Interviewer: The target is large ribosomal subunit protein uL29 from Gammaproteobacteria: MKLKQRREEVRNLSVEQINEQIMGLLRDQFNLRMQKATGQLGQVHLLKQVKRDIARLKTELTAKQKQAGK

The starting binder is a nanobody, numbered sequentially along its chain: QVQLVESGGGLVQPGGSLRLSCAASGFTVSTYNMAWFRQAPGKEREGVSWLSGRDGSTTYVDSVKDRFTISRHNANNTVYLQMNMLKPEDTAIYYCAATSILRRPGSQENYLYWGQGTQVTVSS

Predicted starting complex, target first:
């Protein structure tokens, strides 16, 4: 159930929404990387969280683009 | 630089109202899950209200339902918490927080950005 719900959450986003979310998450990743580099990141799991979210969105973007090209 | 700044806290009598504001910079509030949390003295921080970045839907913990309203104003990138019929048990520091729309809003460990908090005191 949780995995299916997570897939449906990204599948219902438009290409425009996916790109918007990726841009925001890349900013979040940059901010967290800077905090880690300065020893100020107390919640290191957030880096893994953001990295996984970016990967999910990129996978869905690729899937939508392949279907549009057919 | 991302920043969340809460304001609007203060001292109010039981039955009174306050409106909290959370001004955001460095990201767009309408594309994130936004939430209010609170921490009363000697207690753990708890969720109060959530506003979805997907569809704008709102959720509340049962103890504040029908008294509190979360909203956002996109033009000024600000989230609000209207608090009516305040009770002494609502006394707490209130925090604004943001996370990705890909993360469950109820899990406070998923929140990326937090404000410094604003004190609300409900007392005679």
């Amino acid at each position: 159930m949780k995995l299916k719900q997570r897939r449906e959450e990204v599948r219902n986003l438009s290409v425009e929404q996916i790109n918007e979310q990726i841009m925001g998450l890349l900013r979040d990743q940059f901010n967290l990387r800077m905090q880690k580099a300065t020893g100020q990141l107390g919640q290191v799991h957030l880096l893994k969280q953001v990295k996984r979210d970016i990967a999910r969105l990129k996978t869905e973007l690729t899937a939508k683009q392949k279907q549009a090209g057919k | 630089q991302v920043q969340l700044v809460e304001s609007g806290g203060g001292l109010v009598q039981p039955g009174g109202s306050l409106r909290l504001s959370c001004a955001a910079s460095g990201f767009t509030v309408s594309t994130y899950n936004m939430a209010w949390f609170r921490q009363a003295p000697g207690k753990e921080r708890e969720g109060v209200s959530w506003l979805s970045g997907r569809d704008g839907s709102t959720t509340y913990v049962d103890s504040v339902k029908d008294r509190f309203t979360i909203s956002r104003h996109n033009a000024n990138n600000t989230v609000y918490l209207q608090m009516n019929m305040l009770k002494p048990e609502d006394t707490a520091i209130y925090y604004c927080a943001a996370t990705s729309i890909l993360r469950r809003p109820g899990s406070q460990e998923n929140y990326l950005y937090w404000g410094q908090g604003t004190q609300v005191t409900v007392s005679s």

Designer: All structures and binding effects here are computed rather than measured.

Interviewer: Would Y32V+R54Y hurt the binder's grip on the target?

Designer: Yes, predicted binding is far weaker, with no reliable pose. In the starting design, our reference, Y32 in CDR1 packs against and hydrogen-bonds to target D28, while R54 in CDR2 bonds to target E9's backbone. Valine lacks tyrosine's reach and hydroxyl, but either substitution could be responsible.

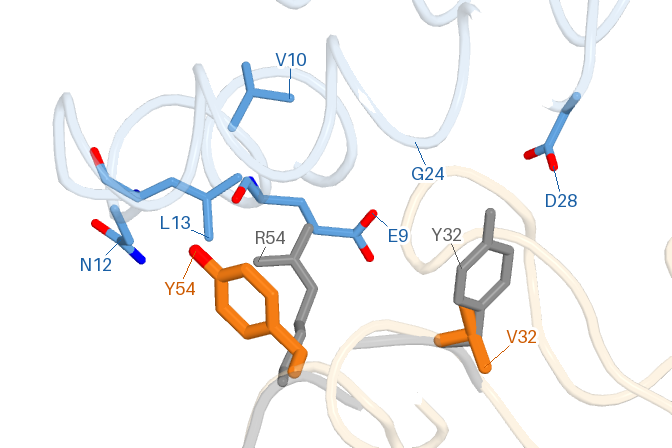
Y32V+R54Y overlaid on the reference pose near target D28 and E9, with old side chains gray, new ones orange and target residues blue. Here and below, any dashes link polar atoms that lie close in one sampled model; some don't hold up in repeat predictions, and the text doesn't count them.

Interviewer: Is binding lower or higher after L102V+Y111N?

Designer: Lower, in the prediction. In CDR3, L102 rests against target V10, D53 and L57; the shorter valine gives up V10 and picks up R56. N111 loses tyrosine's faint touch on target L46. The binder also shifts, separating its Y32 from target D28, so the cost may be spread across the interface.

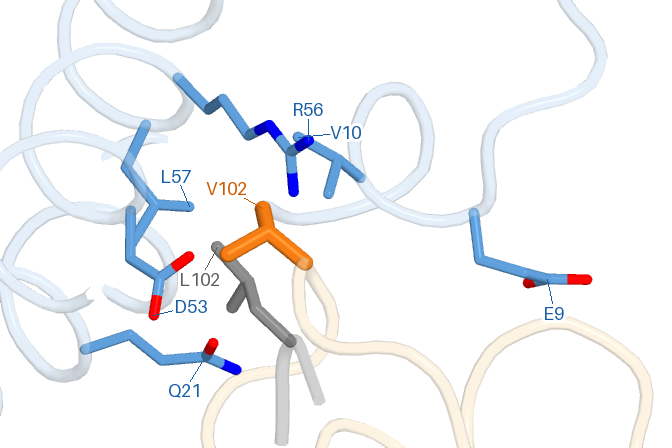
L102V near target V10, D53, R56 and L57.

Interviewer: Claim: R54E makes a better binder than the reference. Agree or disagree?

Designer: Agree, it is predicted to bind better and becomes the reference. The contacts don't explain why: arginine's bond to target E9 disappears, and glutamate only grazes L13 and Q17. Perhaps shedding a positive charge suits a target rich in lysine and arginine.

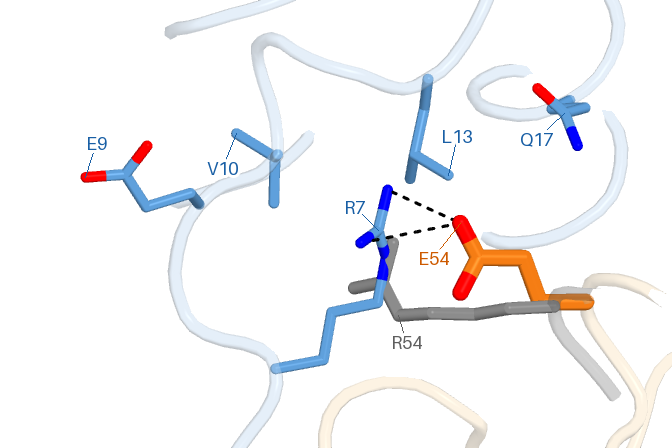
R54E near target E9, L13 and Q17.

Interviewer: Is R103Q+G106F a weaker or stronger partner?

Designer: Much weaker, the model suggests. In CDR3, R103 forms a salt bridge with target D53, which neutral glutamine reduces to a hydrogen bond. Its bond to target Q49's backbone goes too. F106 packs against target L3 and Q5, replacing glycine's backbone bond to L3. Either change could outweigh that new packing.

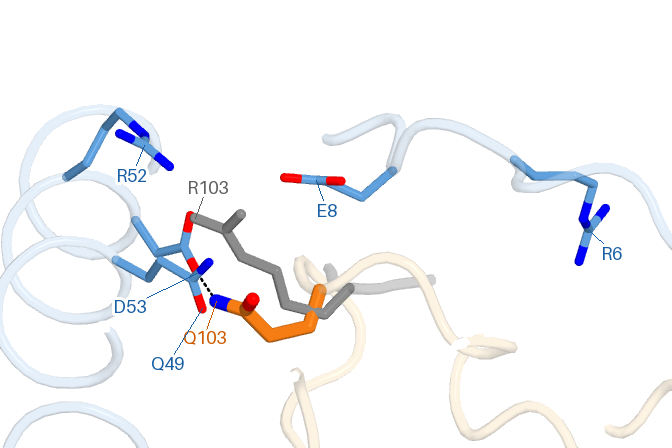
R103Q near target Q49, R52 and D53.

Interviewer: Would I101V+G106R loosen the grip?

Designer: Yes, drastically: the prediction finds no dependable pose. Valine shortens the CDR3 side chain lying against target Q21. Arginine replaces the flexible glycine bonded to target L3, adding positive charge near a basic stretch. Both are plausible causes.

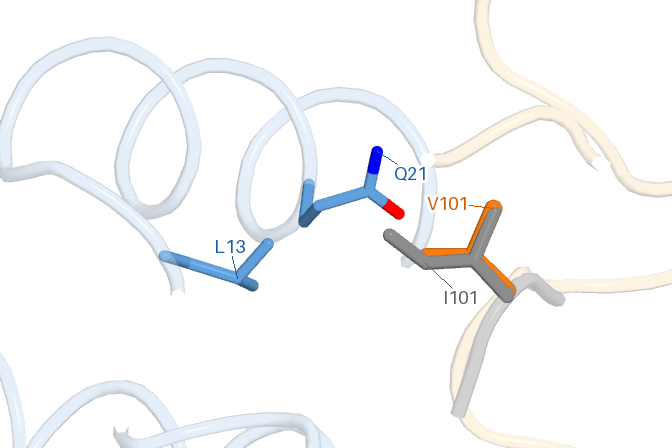
I101V near target L13 and Q21.

Interviewer: Does binding go down or up with R104V alone?

Designer: Far down, as computed. This CDR3 arginine lies along target K4, Q5 and R6, whereas valine reaches only K4. Binder R103 and N110 also lose hydrogen bonds to target Q49. I infer that the long side chain helps seat the loop, despite its positive surroundings.

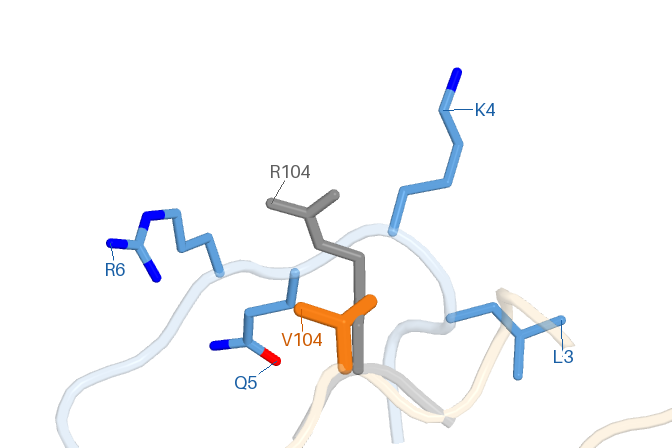
R104V near target K4, Q5 and R6.

Interviewer: Claim: Y32W+S52Q improves on the reference. Do you agree?

Designer: No, it is expected to bind far worse. Y32 hydrogen-bonds to target D28 and G24's backbone; tryptophan makes neither bond and settles against Q21 and L25 as the pose shifts. In CDR2, Q52 only brushes target M1, where serine packed. The missing tyrosine hydroxyl is a suspect, though it isn't tested alone.

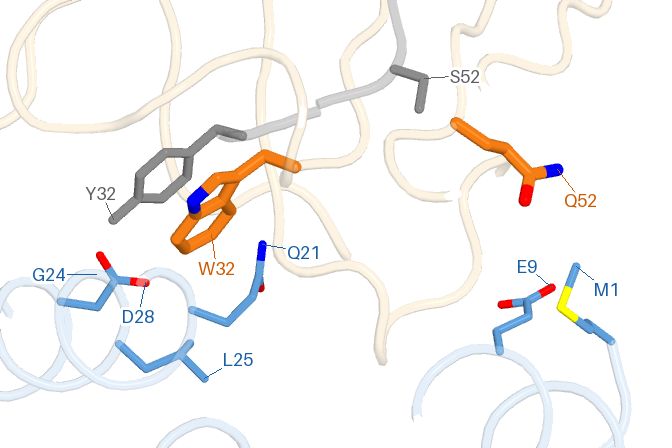
Y32W+S52Q near target M1, Q21, L25 and D28.

Interviewer: Does T58I+N110G make a weaker or stronger partner?

Designer: Far weaker, it appears, with no convincing modelled pose. T58 in CDR2 hardly meets target M1, while N110 in CDR3 bonds through its backbone to target Q49. Glycine keeps that backbone but may make the loop too flexible. The contacts alone don't settle it.

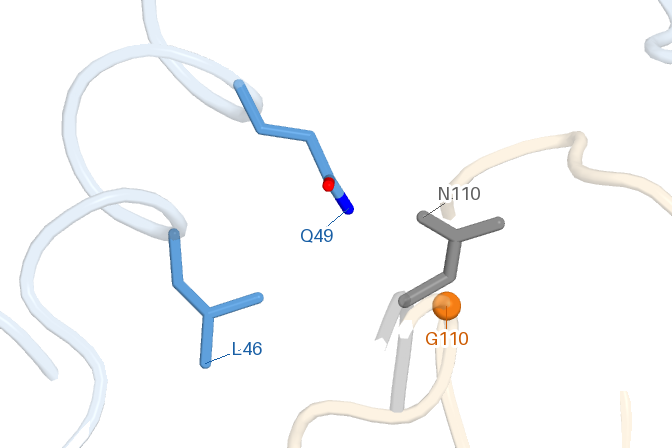
N110G overlaid on the reference pose near target L46 and Q49.

Interviewer: Would E54Q+S100W hurt binding?

Designer: No, it is predicted to improve it, and this mutant becomes the reference. S100 in CDR3 scarcely reaches the target. Tryptophan packs against target L25, D28, L32, L46, Q49 and V50 and hydrogen-bonds to D28, apparently filling a largely hydrophobic patch. Q54 regains the bond to target E9's backbone and packs on L13. The tryptophan's contacts are striking, but both substitutions may contribute.

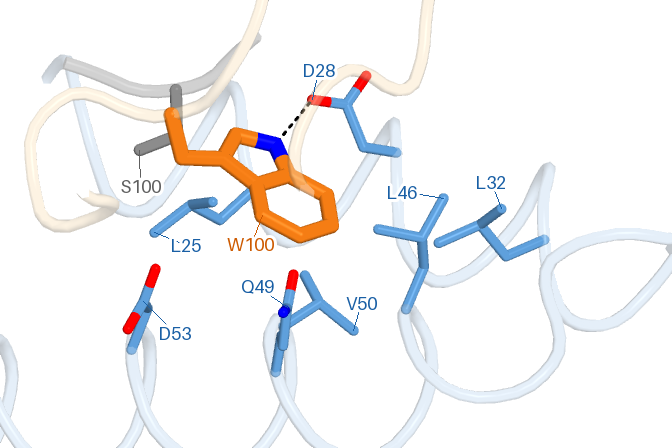
S100W near target L25, D28, L32, L46 and V50.

Interviewer: Is binding lower or higher after Y32D?

Designer: Much lower in the model, which cannot place the binder reliably. The reference's Y32 hydrogen-bonds to target R27 and D28 and packs against D28. Aspartate removes the ring and probably brings a repelling charge toward D28. This single substitution shows that the position matters.

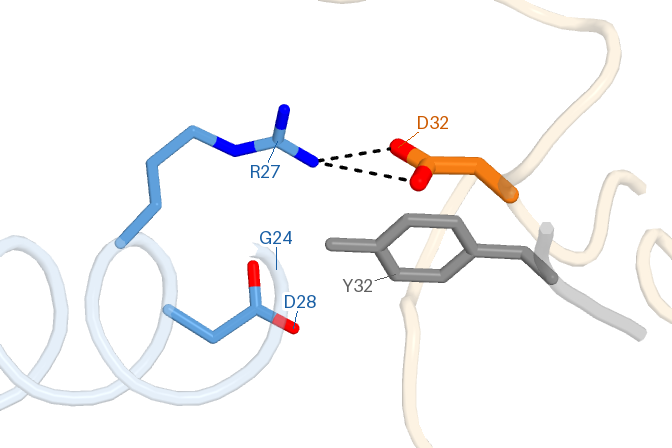
Y32D near target G24, R27 and D28.

Interviewer: Claim: Y32K+L112W binds better. Agree or disagree?

Designer: Disagree; predicted binding is far worse, without a settled pose. Lysine might pair with target D28, but it lacks tyrosine's ring and could repel target R27. L112 in CDR3 also packs against D28, and tryptophan might crowd that spot. Their effects can't be separated.

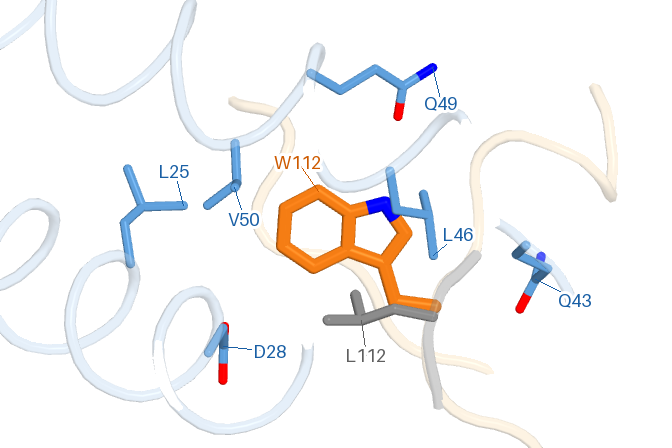
L112W overlaid on the reference pose near target D28 and L46.

Interviewer: Is Q54M a weaker or stronger partner?

Designer: Apparently neither; predicted binding is about equal, so the reference stays. Methionine loses the hydrogen bond to target E9 but packs against E9 and L13. That bond seems dispensable, at least when packing replaces it.

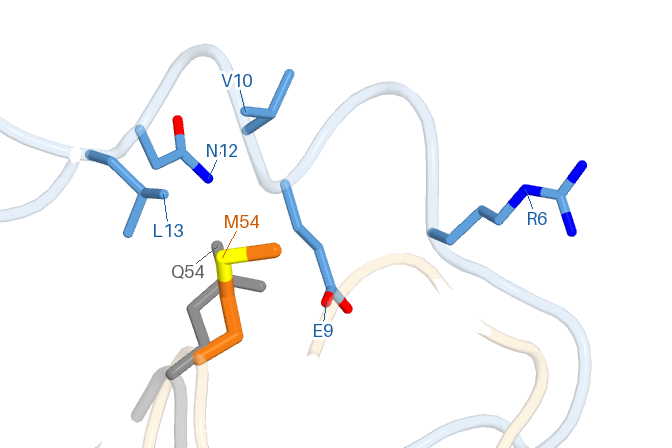
Q54M near target E9 and L13.

Interviewer: Would I101H weaken the grip?

Designer: Yes, severely, and no credible pose is predicted. Binder I101 nestles against target L13 and Q21. A flat, polar histidine probably fits that space less well than a branched hydrophobic side chain.

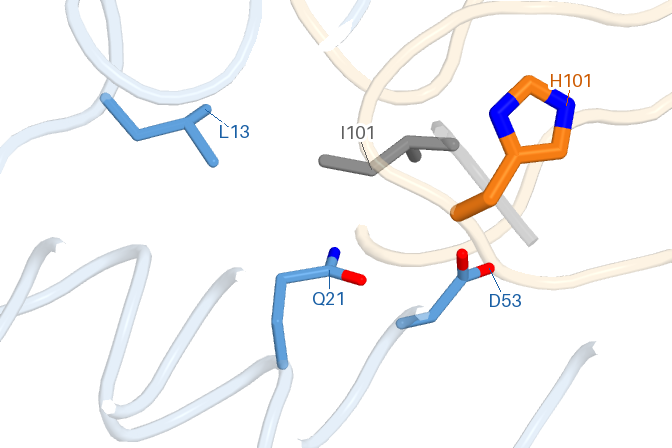
I101H overlaid on the reference pose near target L13 and Q21.

Interviewer: Does L112V lower or raise binding?

Designer: Neither; it computes as essentially the same, and the reference keeps leucine. Valine trades packing on target D28 for packing on L46, suggesting that a smaller hydrophobic residue can serve here.

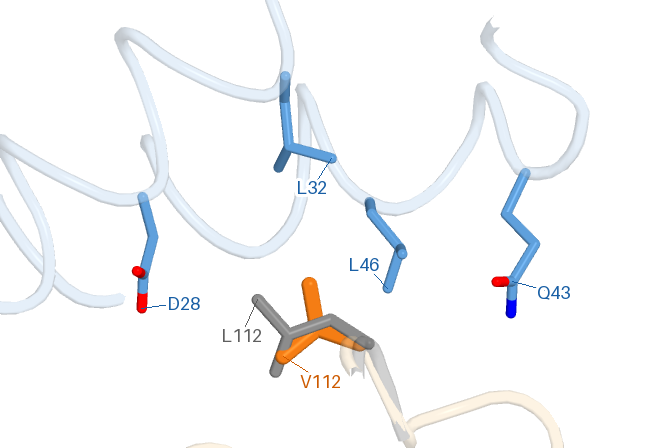
L112V near target D28 and L46.

Interviewer: Claim: Q54H+L102Q beats the reference. Do you agree?

Designer: No, the predicted binding is far poorer, with no trustworthy pose. Binder L102 sits among target V10, D53, R56 and L57, where a polar amide may sacrifice hydrophobic packing. Position 54 has accepted several side chains beside target L13, so I suspect L102Q more, though histidine isn't cleared.

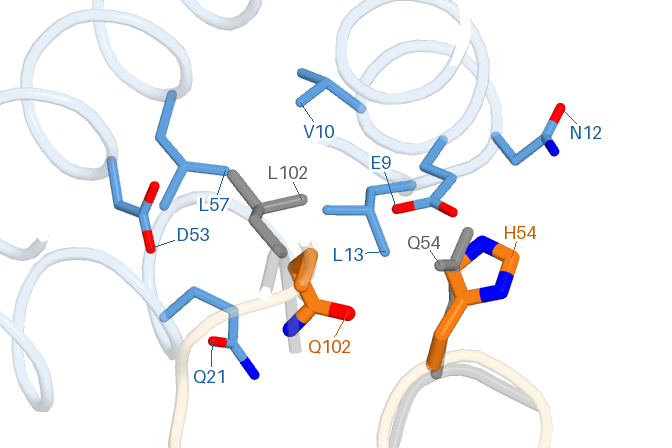
Q54H+L102Q overlaid on the reference pose near target V10, L13 and L57.

Interviewer: Is F27L+E109D a weaker or stronger partner?

Designer: Much weaker, by prediction, and the contacts offer little explanation. In CDR1, leucine loses only phenylalanine's slight touch on target R27. In CDR3, aspartate keeps glutamate's backbone bond to target H45. Binder F27 may support its own loop's shape, but that is conjecture.

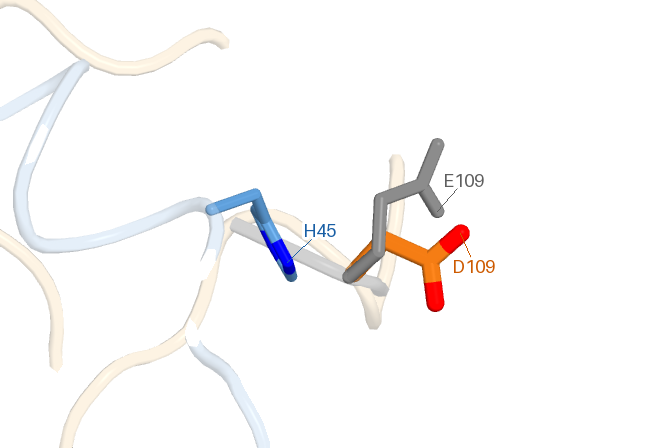
E109D near target H45.

Interviewer: Would F27Y+Q54E hurt the grip?

Designer: Yes, greatly; the model yields no secure pose. Tyrosine adds a hydroxyl to a ring that only skims target R27. Glutamate cannot donate glutamine's hydrogen bond to target E9's backbone, yet an earlier reference carried E54. That casts suspicion on F27Y, although the surrounding design has changed.

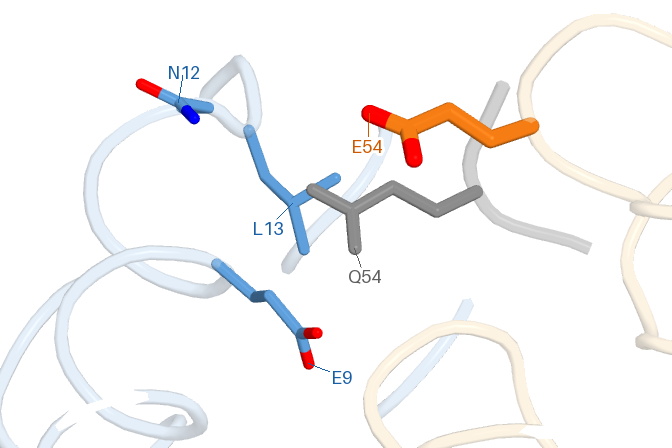
Q54E near target E9, N12 and L13.

Interviewer: Which design comes out best overall?

Designer: The one carrying R54Q+S100W relative to the start. It is predicted to bind far better, with a confidently modelled interface: QVQLVESGGGLVQPGGSLRLSCAASGFTVSTYNMAWFRQAPGKEREGVSWLSGQDGSTTYVDSVKDRFTISRHNANNTVYLQMNMLKPEDTAIYYCAATWILRRPGSQENYLYWGQGTQVTVSS

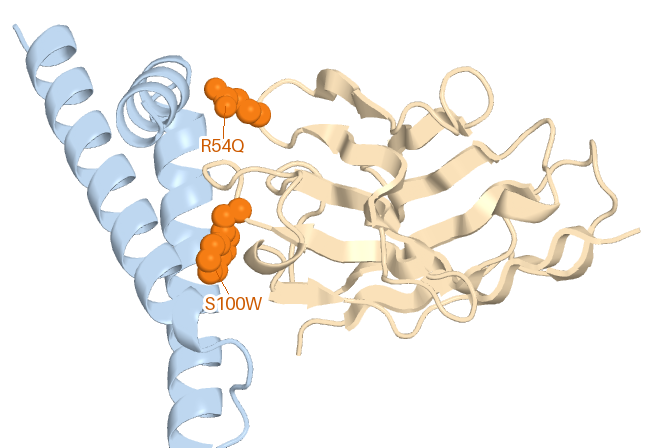
The final complex, with the target pale blue, the binder pale orange and side chains differing from the start as orange spheres.

Interviewer: What does this target want from a binder?

Designer: The predictions favor a hydrophobic run in CDR3: a large aromatic at 100 against target L25, L32, L46 and V50, isoleucine at 101 against L13, and leucine at 102 against V10 and L57. Beside these, they favor binder R103 pairing with target D53, and tyrosines at 32 and 113 hydrogen-bonding to target D28. Position 54 does well with glutamine or methionine, and 112 with leucine or valine.

Avoid aspartate at 32, histidine at 101 and valine at 104, each sharply unfavorable alone in the models. It also seems prudent to keep binder F27, G106 and N110, though that evidence, like the evidence for L102 and R103, comes only from paired substitutions.